Substitutions in an antibody Fv against a KH domain of FUBP1

The target was a KH domain of human far upstream element-binding protein 1 (FUBP1), a protein that binds single-stranded nucleic acids. The site combined a glycine-rich loop with neighbouring helix and strand surfaces.

Target sequence: VMTEEYKVPDGMVGFIIGRGGEQISRIQQESGCKIQIAPDSGGLPERSCMLTGTPESVQSAKRLL

Starting antibody Fv, heavy and light variable domains: VH: QVQLVQSGAEVKKPGASVKVSCKASGYTFRYSYINWMRQAPGQGLEWMGWINVLLDRTKYADKFQGRVTFTLDTSISTAYMELSRLRSDDTAVYYCARADMENLIGLDYWGQGTLVTVSS VL: DVVMTQSPLSLPVTLGQPASISCRSSQSLLDVVRKTMLHWYLQKPGQSPQLLIYKVSNRFSGVPDRFSGSGSGTDFTLKISRVEAEDVGVYYCMQDVQAPDTFGQGTKLEIK

Folding the sequences together gives this model.
């Protein structure tokens, strides 16, 4: 089990979450990876996400993101 | 300008089906959800579900599961709602509304509504 | 399901006077990333609903600044500082933090 910081464009955060959280729930379920998106980007163009899981699950989550 | 234009009013008999179209313009259709609501005469708004245009995936409110189907024709930026086995209490104005994937600010643009009347 | 409860359901107001509408949710609408997903809509007579305020306090494009929203957690308020004739209609609060999206019962604002 590992935790890795992964950055996504700040404008894609809404897409990653989806209405009612449907997208992020699907990504976590399919990958087996826990995804925690930072509350804001601090004005930066990218948003930090913390990916937690096995190395394989983290790579799977990145593909889905 | 973002615009959602719905098909015209329909009169149906109980047991029939109705299919309402919602044509979108003025934005990138595939980066959105189309939500469907209805409003019975003199009543409030009721959410029926959404379709994720990008992924062609749907969520239906439990009340309508099994009777409602949302579909897309992305070549003409149009979403459809089909409601089957109509009953008199399905008489309502049906609305489509957009939820933009980037902003997630609720249902920001609505169609003009489609009156569906179910009567024997 | 998140239950949205509005009060009052009927609101007669003298032209030029303030109006206030309350909305209460059965559970918190706070989301750490998406913030508080509480929105206000106005349905004018014979029209479809239109977005007024999103995420508690943000005015949508073209909405006059006499409209303001406030609140947190489960208690929210829409205020109109000076009611105008064009403000007549039914006001709805709505949450989309989780499916199903749910609306309040509506508050009918009328000029008395």
């Amino acid at each position: 089990v590992m935790t890795e910081e992964y950055k996504v464009p700040d404008g894609m955060v809404g897409f990653i979450i989806g209405r009612g959280g449907e997208q992020i729930s699907r990504i976590q379920q399919e990958s087996g990876c826990k995804i925690q998106i930072a509350p804001d980007s601090g004005g930066l163009p990218e948003r930090s996400c913390m990916l937690t899981g096995t190395p394989e699950s983290v790579q799977s989550a990145k593909r889905l993101l | 300008q973002v615009q959602l234009v719905q098909s015209g009013a329909e009169v149906k008999k109980p047991g029939a089906s109705v299919k309402v179209s919602c044509k979108a313009s003025g934005y990138t259709f595939r980066y959105s959800y189309i939500n469907w609501m209805r409003q019975a005469p003199g009543q409030g708004l009721e959410w029926m579900g959404w379709i994720n245009v990008l992924l062609d995936r749907t969520k239906y409110a439990d009340k309508f599961q099994g009777r409602v189907t949302f579909t897309l024709d992305t070549s003409i930026s149009t979403a459809y709602m089909e409601l089957s086995r109509l009953r008199s209490d399905d008489t309502a104005v049906y609305y489509c509304a957009r939820a933009d994937m980037e902003n997630l600010i609720g249902l920001d643009y609505w169609g003009q509504g489609t009156l569906v009347t179910v009567s024997s | 399901d998140v239950v949205m409860t509005q009060s009052p359901l009927s609101l007669p107001v003298t032209l030029g006077q303030p109006a206030s509408i309350s909305c209460r949710s059965s559970q918190s609408l706070l989301d750490v990333v998406r913030k508080t997903m509480l929105h206000w809509y106005l349905q004018k007579p014979g029209q479809s609903p239109q977005l007024l305020i999103y995420k508690v306090s943000n005015r949508f494009s073209g909405v006059p600044d006499r409209f303001s929203g406030s609140g947190s957690g489960t208690d929210f308020t829409l205020k109109i500082s000076r009611v105008e004739a064009e403000d007549v209609g039914v006001y709805y609060c709505m949450q989309d933090v989780q499916a199903p999206d749910t609306f309040g019962q509506g508050t009918k604002l009328e000029i008395k």

None of these antibodies was made or assayed, so all structures and outcomes are predictions. Numbering runs sequentially along each chain and follows no antibody scheme.

At the start, target Arg19 lay among heavy Tyr33, Asn35, Trp50 and Ala99 and formed salt bridges with light Asp96 and Asp101. Target Glu22 made polar contacts with heavy Tyr33, Asn52 and Arg57. Among the target's nonpolar residues, Phe15 met the heavy chain, while Ile17, Ile37 and Pro39 met light-chain CDR1.

Candidate 1 had valine in place of heavy Tyr33 and threonine in place of light Gln98. The tyrosine had rested against target Gly18, Arg19 and Glu22, hydrogen bonding to the Arg19 backbone and to Glu22; the glutamine had only grazed target Gly20. Predicted binding was about the same, and the parent sequence, meaning the best so far, was kept. Valine contacted only target Arg19, and threonine still grazed Gly20. A new salt bridge from heavy Lys59 to target Glu22 may have partly offset the lost hydrogen bonds.

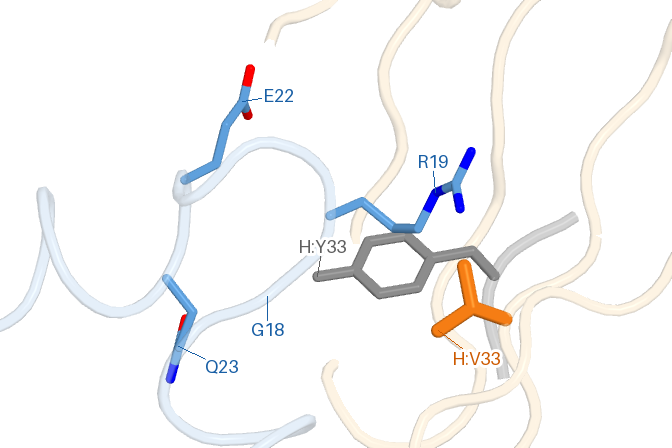
Valine (orange) in place of heavy Tyr33 (gray), with target Gly18, Arg19, Glu22 and Gln23 (blue). Dashes in these pictures mark polar contacts in a single prediction; the text counts only contacts that most of the models share.

Candidate 2 put histidine in place of light Arg34, which had touched target Ile17, and glutamate in place of light Asp96, a salt-bridge partner of target Arg19. It ranked worse and was dropped. Both new residues kept the old contacts, and heavy Glu102 gained one with target Phe15, so the contacts did not explain the decline.

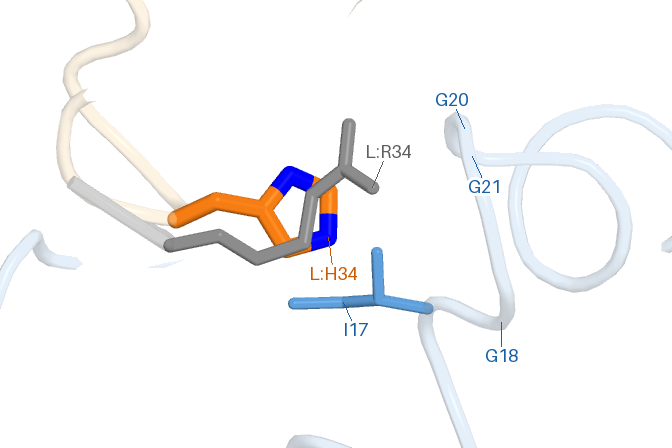
Histidine in place of light Arg34, with target Ile17, Gly18, Gly20 and Gly21.

Candidate 3 carried glutamate in place of heavy Tyr31, a CDR1 residue with no consistent target contact. Predicted binding was far stronger, and this became the parent sequence. The glutamate lay against target Phe15, and heavy Leu104 gained target Ile17 and Gly18. Light Val32 shifted from target Pro39 to Ile17, which light Arg34 released. Phenylalanine offers no charge to pair with, so the gain may have come from glutamate's methylene groups meeting the ring and from a closer fit elsewhere.

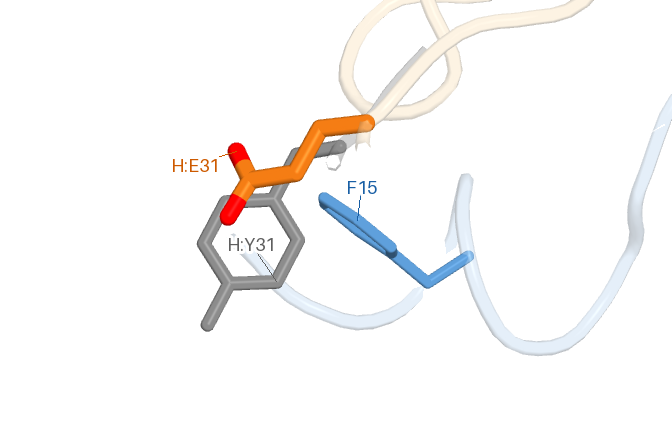
Glutamate in place of heavy Tyr31, with target Phe15.

Candidate 4 had proline in place of heavy Leu104, which had reached from CDR3 to target Gly14, Ile17, Gly18 and Arg19. It came out about level in the prediction and was not adopted. Proline merely brushed target Gly14, but light CDR1 rearranged its contacts, adding a hydrogen bond from light Lys35 to the target Pro39 backbone. That may have compensated.

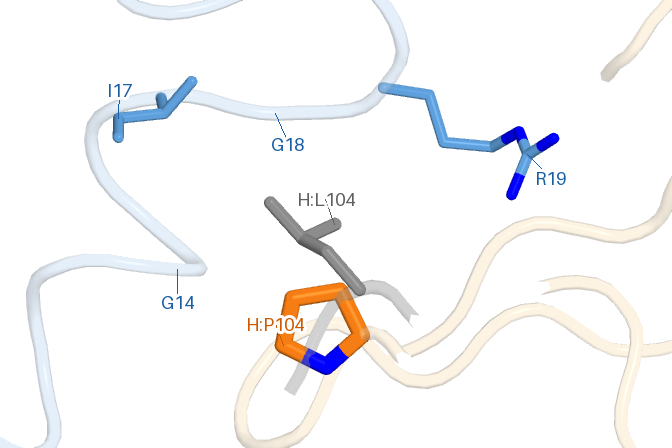
Proline in place of heavy Leu104, with target Gly14, Ile17, Gly18 and Arg19.

Candidate 5 introduced isoleucine in place of light Val32, a CDR1 neighbour of target Ile17. The modelled interface deteriorated, so valine stayed. Isoleucine touched both Ile17 and Ile24 of the target, but a backbone hydrogen bond between heavy Met101 and target Phe15 disappeared. The added bulk may have nudged the target away from the heavy chain.

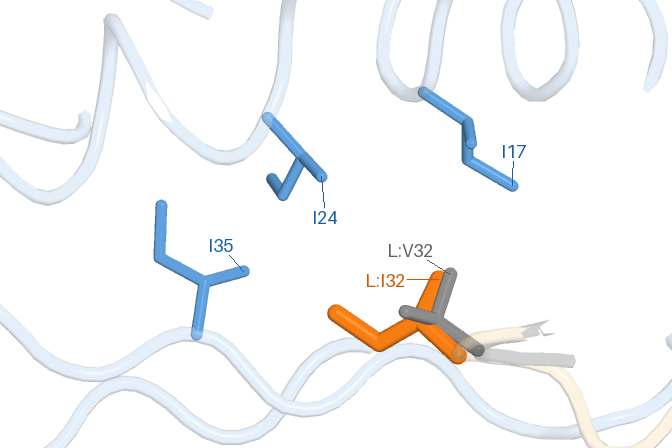
Isoleucine in place of light Val32, with target Ile17, Ile24 and Ile35.

Candidate 6 combined asparagine in place of light Asp31, which had no lasting target contact, with isoleucine in place of light Val33, which had touched target Ile17, Ile37 and Pro39. It came out ahead in the prediction, and both substitutions entered the parent sequence. Isoleucine kept those contacts and added target Val13, although heavy Asn35 and Leu104 lost some packing. Fuller coverage of the hydrophobic patch was a plausible cause, but the asparagine, still without a target partner, removed a charge and could also have contributed.

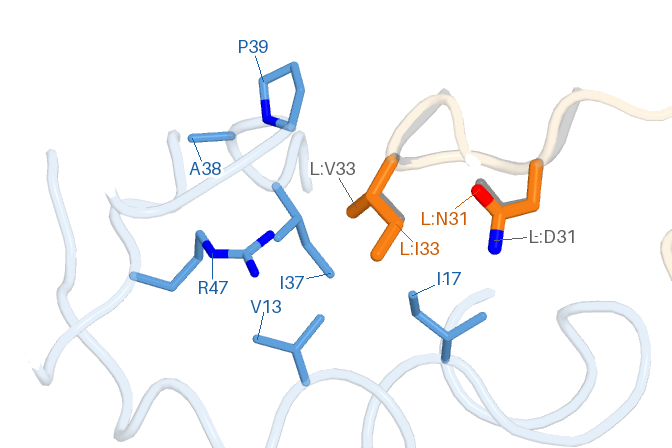
Isoleucine in place of light Val33 and asparagine in place of light Asp31, with target residues including Val13, Ile17, Ile37 and Pro39.

Candidate 7 had glutamate in place of heavy Arg57 and tyrosine in place of heavy Met101. The arginine had lain against the similarly charged target Arg26, and the methionine against target Phe15. The pair was predicted to destabilize the complex greatly and was discarded. Glutamate formed a salt bridge with target Arg26 and tyrosine still met Phe15, but hydrogen bonds were lost from heavy Tyr33 to target Glu22 and from heavy Asn35 to target Arg19. Those losses probably outweighed the new charge pair, and either substitution could have caused them.

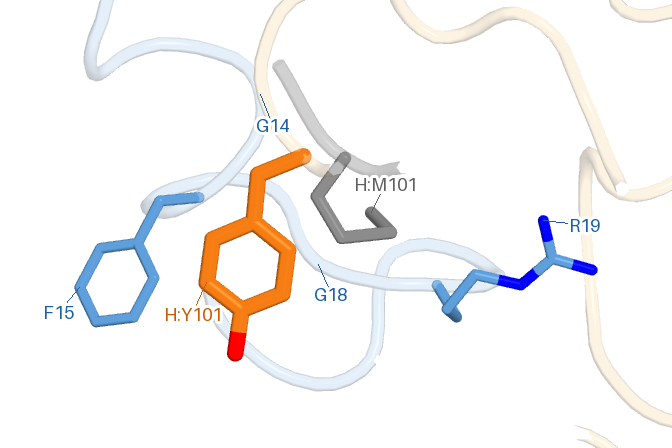
Tyrosine in place of heavy Met101, with target Gly14, Phe15, Gly18 and Arg19.

Candidate 8 put serine in place of heavy Tyr33, which had still spanned target Gly18, Arg19 and Glu22 with its hydrogen bonds intact. It ranked far worse, and tyrosine was retained. Serine scarcely reached target Arg19, and heavy Asn52 lost its hydrogen bond to target Glu22. The heavy Lys59 salt bridge appeared again without rescuing the design. Valine may have been tolerated because it still offered target Arg19 a nonpolar surface, though it came with another substitution and in an earlier parent sequence.

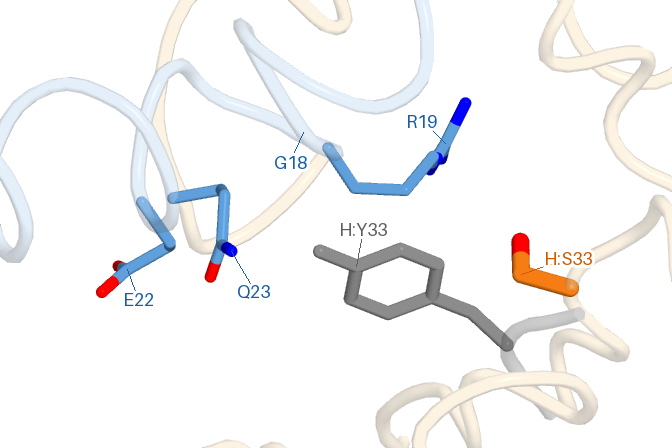
Serine in place of heavy Tyr33, with target Gly18, Arg19, Glu22 and Gln23.

Candidate 9 carried tryptophan in place of heavy Tyr33, the partner of target Gly18, Arg19 and Glu22, and tyrosine in place of heavy Met101, beside target Phe15. Predicted binding was far weaker, and neither was kept. The antibody could not be placed reliably on the target, leaving the new contacts unknown. The larger side chains may have crowded the site.

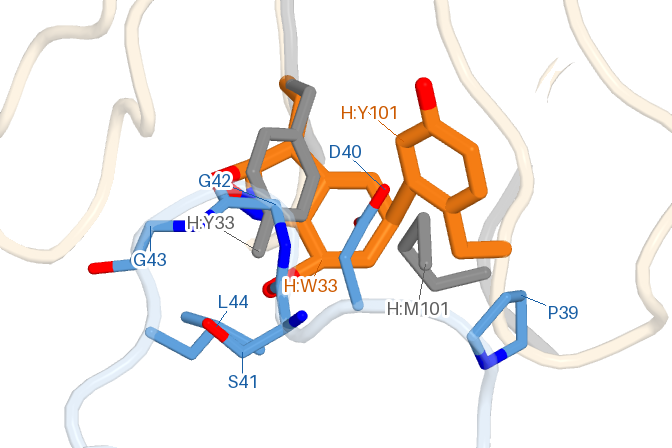
Tryptophan in place of heavy Tyr33 and tyrosine in place of heavy Met101, with the old binder overlaid on the new pose and target Pro39 through Leu44.

Candidate 10 had tryptophan in place of heavy Asn35 and arginine in place of light Asp96. The old residues had held target Arg19 through a hydrogen bond and a salt bridge, respectively. It came out far behind in the prediction and was set aside. No dependable binding geometry emerged. Bulk and positive charge would both be expected to exclude an arginine from this pocket, but their effects were not separated.

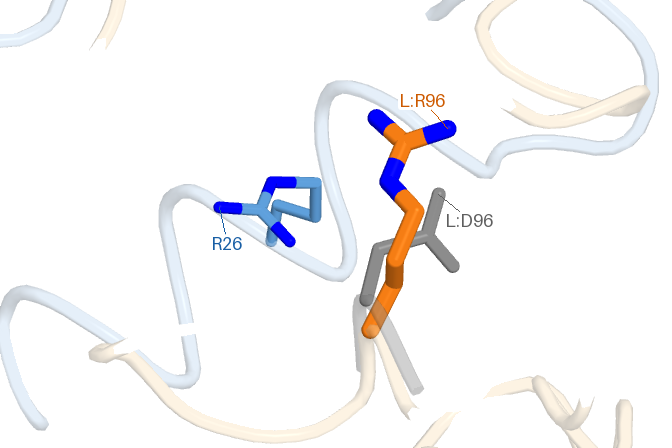
Arginine in place of light Asp96, with the old binder overlaid on the new pose and target Arg26.

Candidate 11 introduced tyrosine in place of heavy Leu55, which had skimmed target Gln23 and Arg26, and aspartate in place of heavy Ala99, which had touched target Arg19. The modelled interface improved slightly, and both were carried forward. Aspartate added a salt bridge to target Arg19, while tyrosine only grazed Gln23. Heavy Arg57 gained a salt bridge to target Glu22 and a hydrogen bond to Gln23, and light Ile33 lost target Val13. The extra charge pairing probably helped, though neither substitution was examined alone.

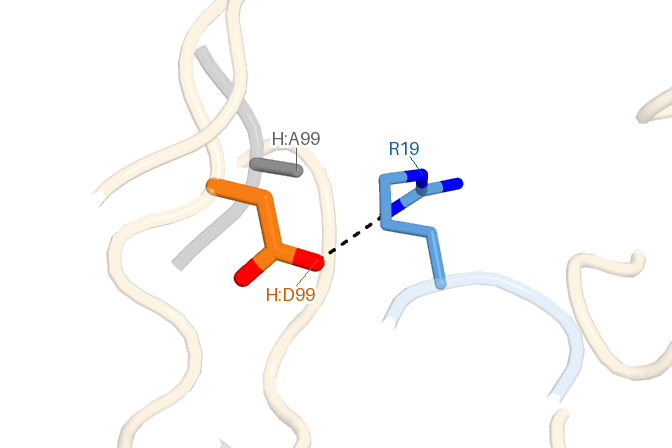
Aspartate in place of heavy Ala99, with target Arg19.

Candidate 12 had aspartate in place of heavy Asn35, which had touched and hydrogen bonded to target Arg19. Predicted binding was essentially unchanged, and the parent sequence stood. A salt bridge replaced the hydrogen bond, and heavy Trp50 and Met101 gained contacts with target glycines. With acidic partners already around the arginine, another perhaps offered little beyond the cost of burying it.

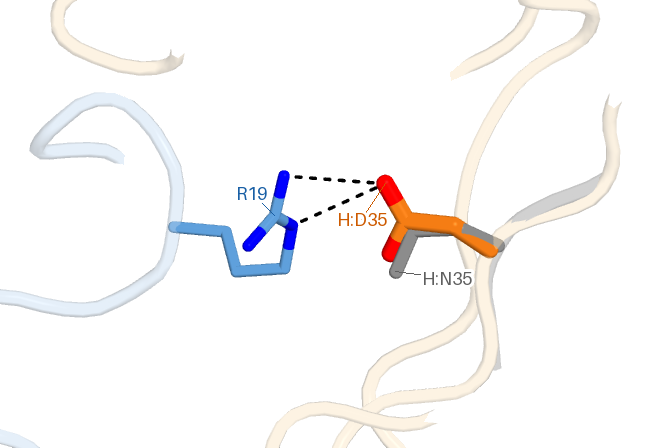
Aspartate in place of heavy Asn35, with target Arg19.

Candidate 13 put glutamate in place of heavy Asp100, a CDR3 residue without a persistent target contact. The substitution was predicted to stabilize the complex and joined the parent sequence. Glutamate made no regular contact either, so the contacts gave no explanation; an effect on the loop's shape was one possibility.

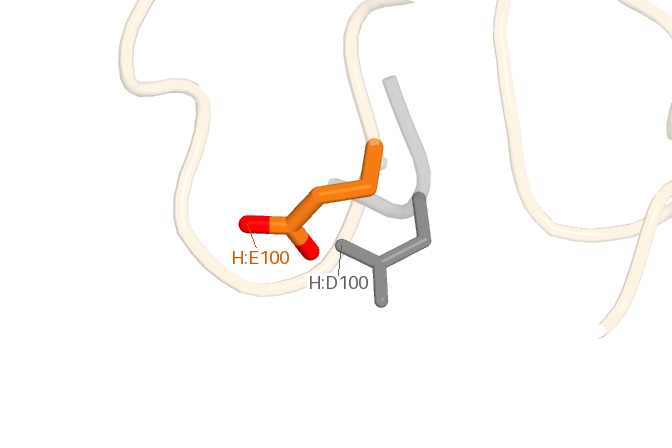
Glutamate in place of heavy Asp100, with no target residue near enough to draw.

Candidate 14 combined tyrosine in place of heavy Trp50, which had lain against target Arg19 and Glu22, with leucine in place of light Val32, beside target Ile17. It ranked slightly worse and was not kept. Tyrosine preserved the tryptophan's contacts, and leucine added target Ile24 and Ile37. As with isoleucine, a larger residue at light position 32 may have fitted less well despite touching more, although the smaller heavy-chain ring could also have been responsible.

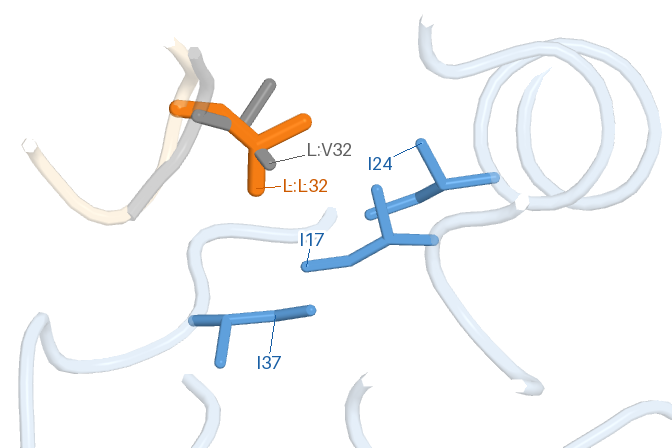
Leucine in place of light Val32, with target Ile17, Ile24 and Ile37.

Candidate 13 was the best overall, ranking far better than the starting antibody, with a confidently predicted interface. It carried heavy Glu31, Tyr55, Asp99 and Glu100 together with light Asn31 and Ile33.

Final sequence: VH: QVQLVQSGAEVKKPGASVKVSCKASGYTFRESYINWMRQAPGQGLEWMGWINVLYDRTKYADKFQGRVTFTLDTSISTAYMELSRLRSDDTAVYYCARDEMENLIGLDYWGQGTLVTVSS VL: DVVMTQSPLSLPVTLGQPASISCRSSQSLLNVIRKTMLHWYLQKPGQSPQLLIYKVSNRFSGVPDRFSGSGSGTDFTLKISRVEAEDVGVYYCMQDVQAPDTFGQGTKLEIK

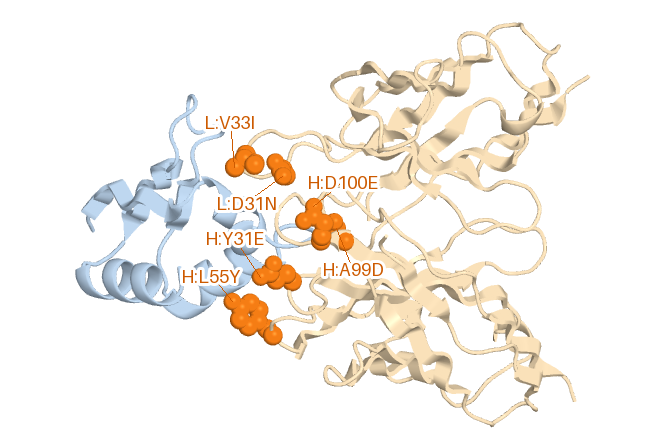
The whole final complex, with the target pale blue, the antibody pale orange and the side chains that differ from the start as orange spheres.

The predictions favored an acidic, aromatic-lined pocket for target Arg19, with salt bridges from light Asp96, light Asp101 and heavy Asp99, a hydrogen bond from heavy Asn35, and walls of heavy Tyr33, Trp50 and Leu107. Target Glu22 was served by the polar groups of heavy Tyr33, Asn52 and Arg57. Target Phe15 was covered by heavy Met101, Glu102 and Glu31, the last of which gave the largest predicted gain. The patch of target Ile17, Ile37 and Pro39 suited branched nonpolar residues, valine at light position 32 and isoleucine at 33.

The predictions disfavored serine at heavy position 33 and extra bulk at light position 32. On the less certain evidence of paired substitutions, they also disfavored tryptophan at heavy position 33 or 35, tyrosine at heavy 101, glutamate at heavy 57 and replacement of light Asp96. They favored keeping the network around target Arg19 and Glu22 intact and improving the fit around it.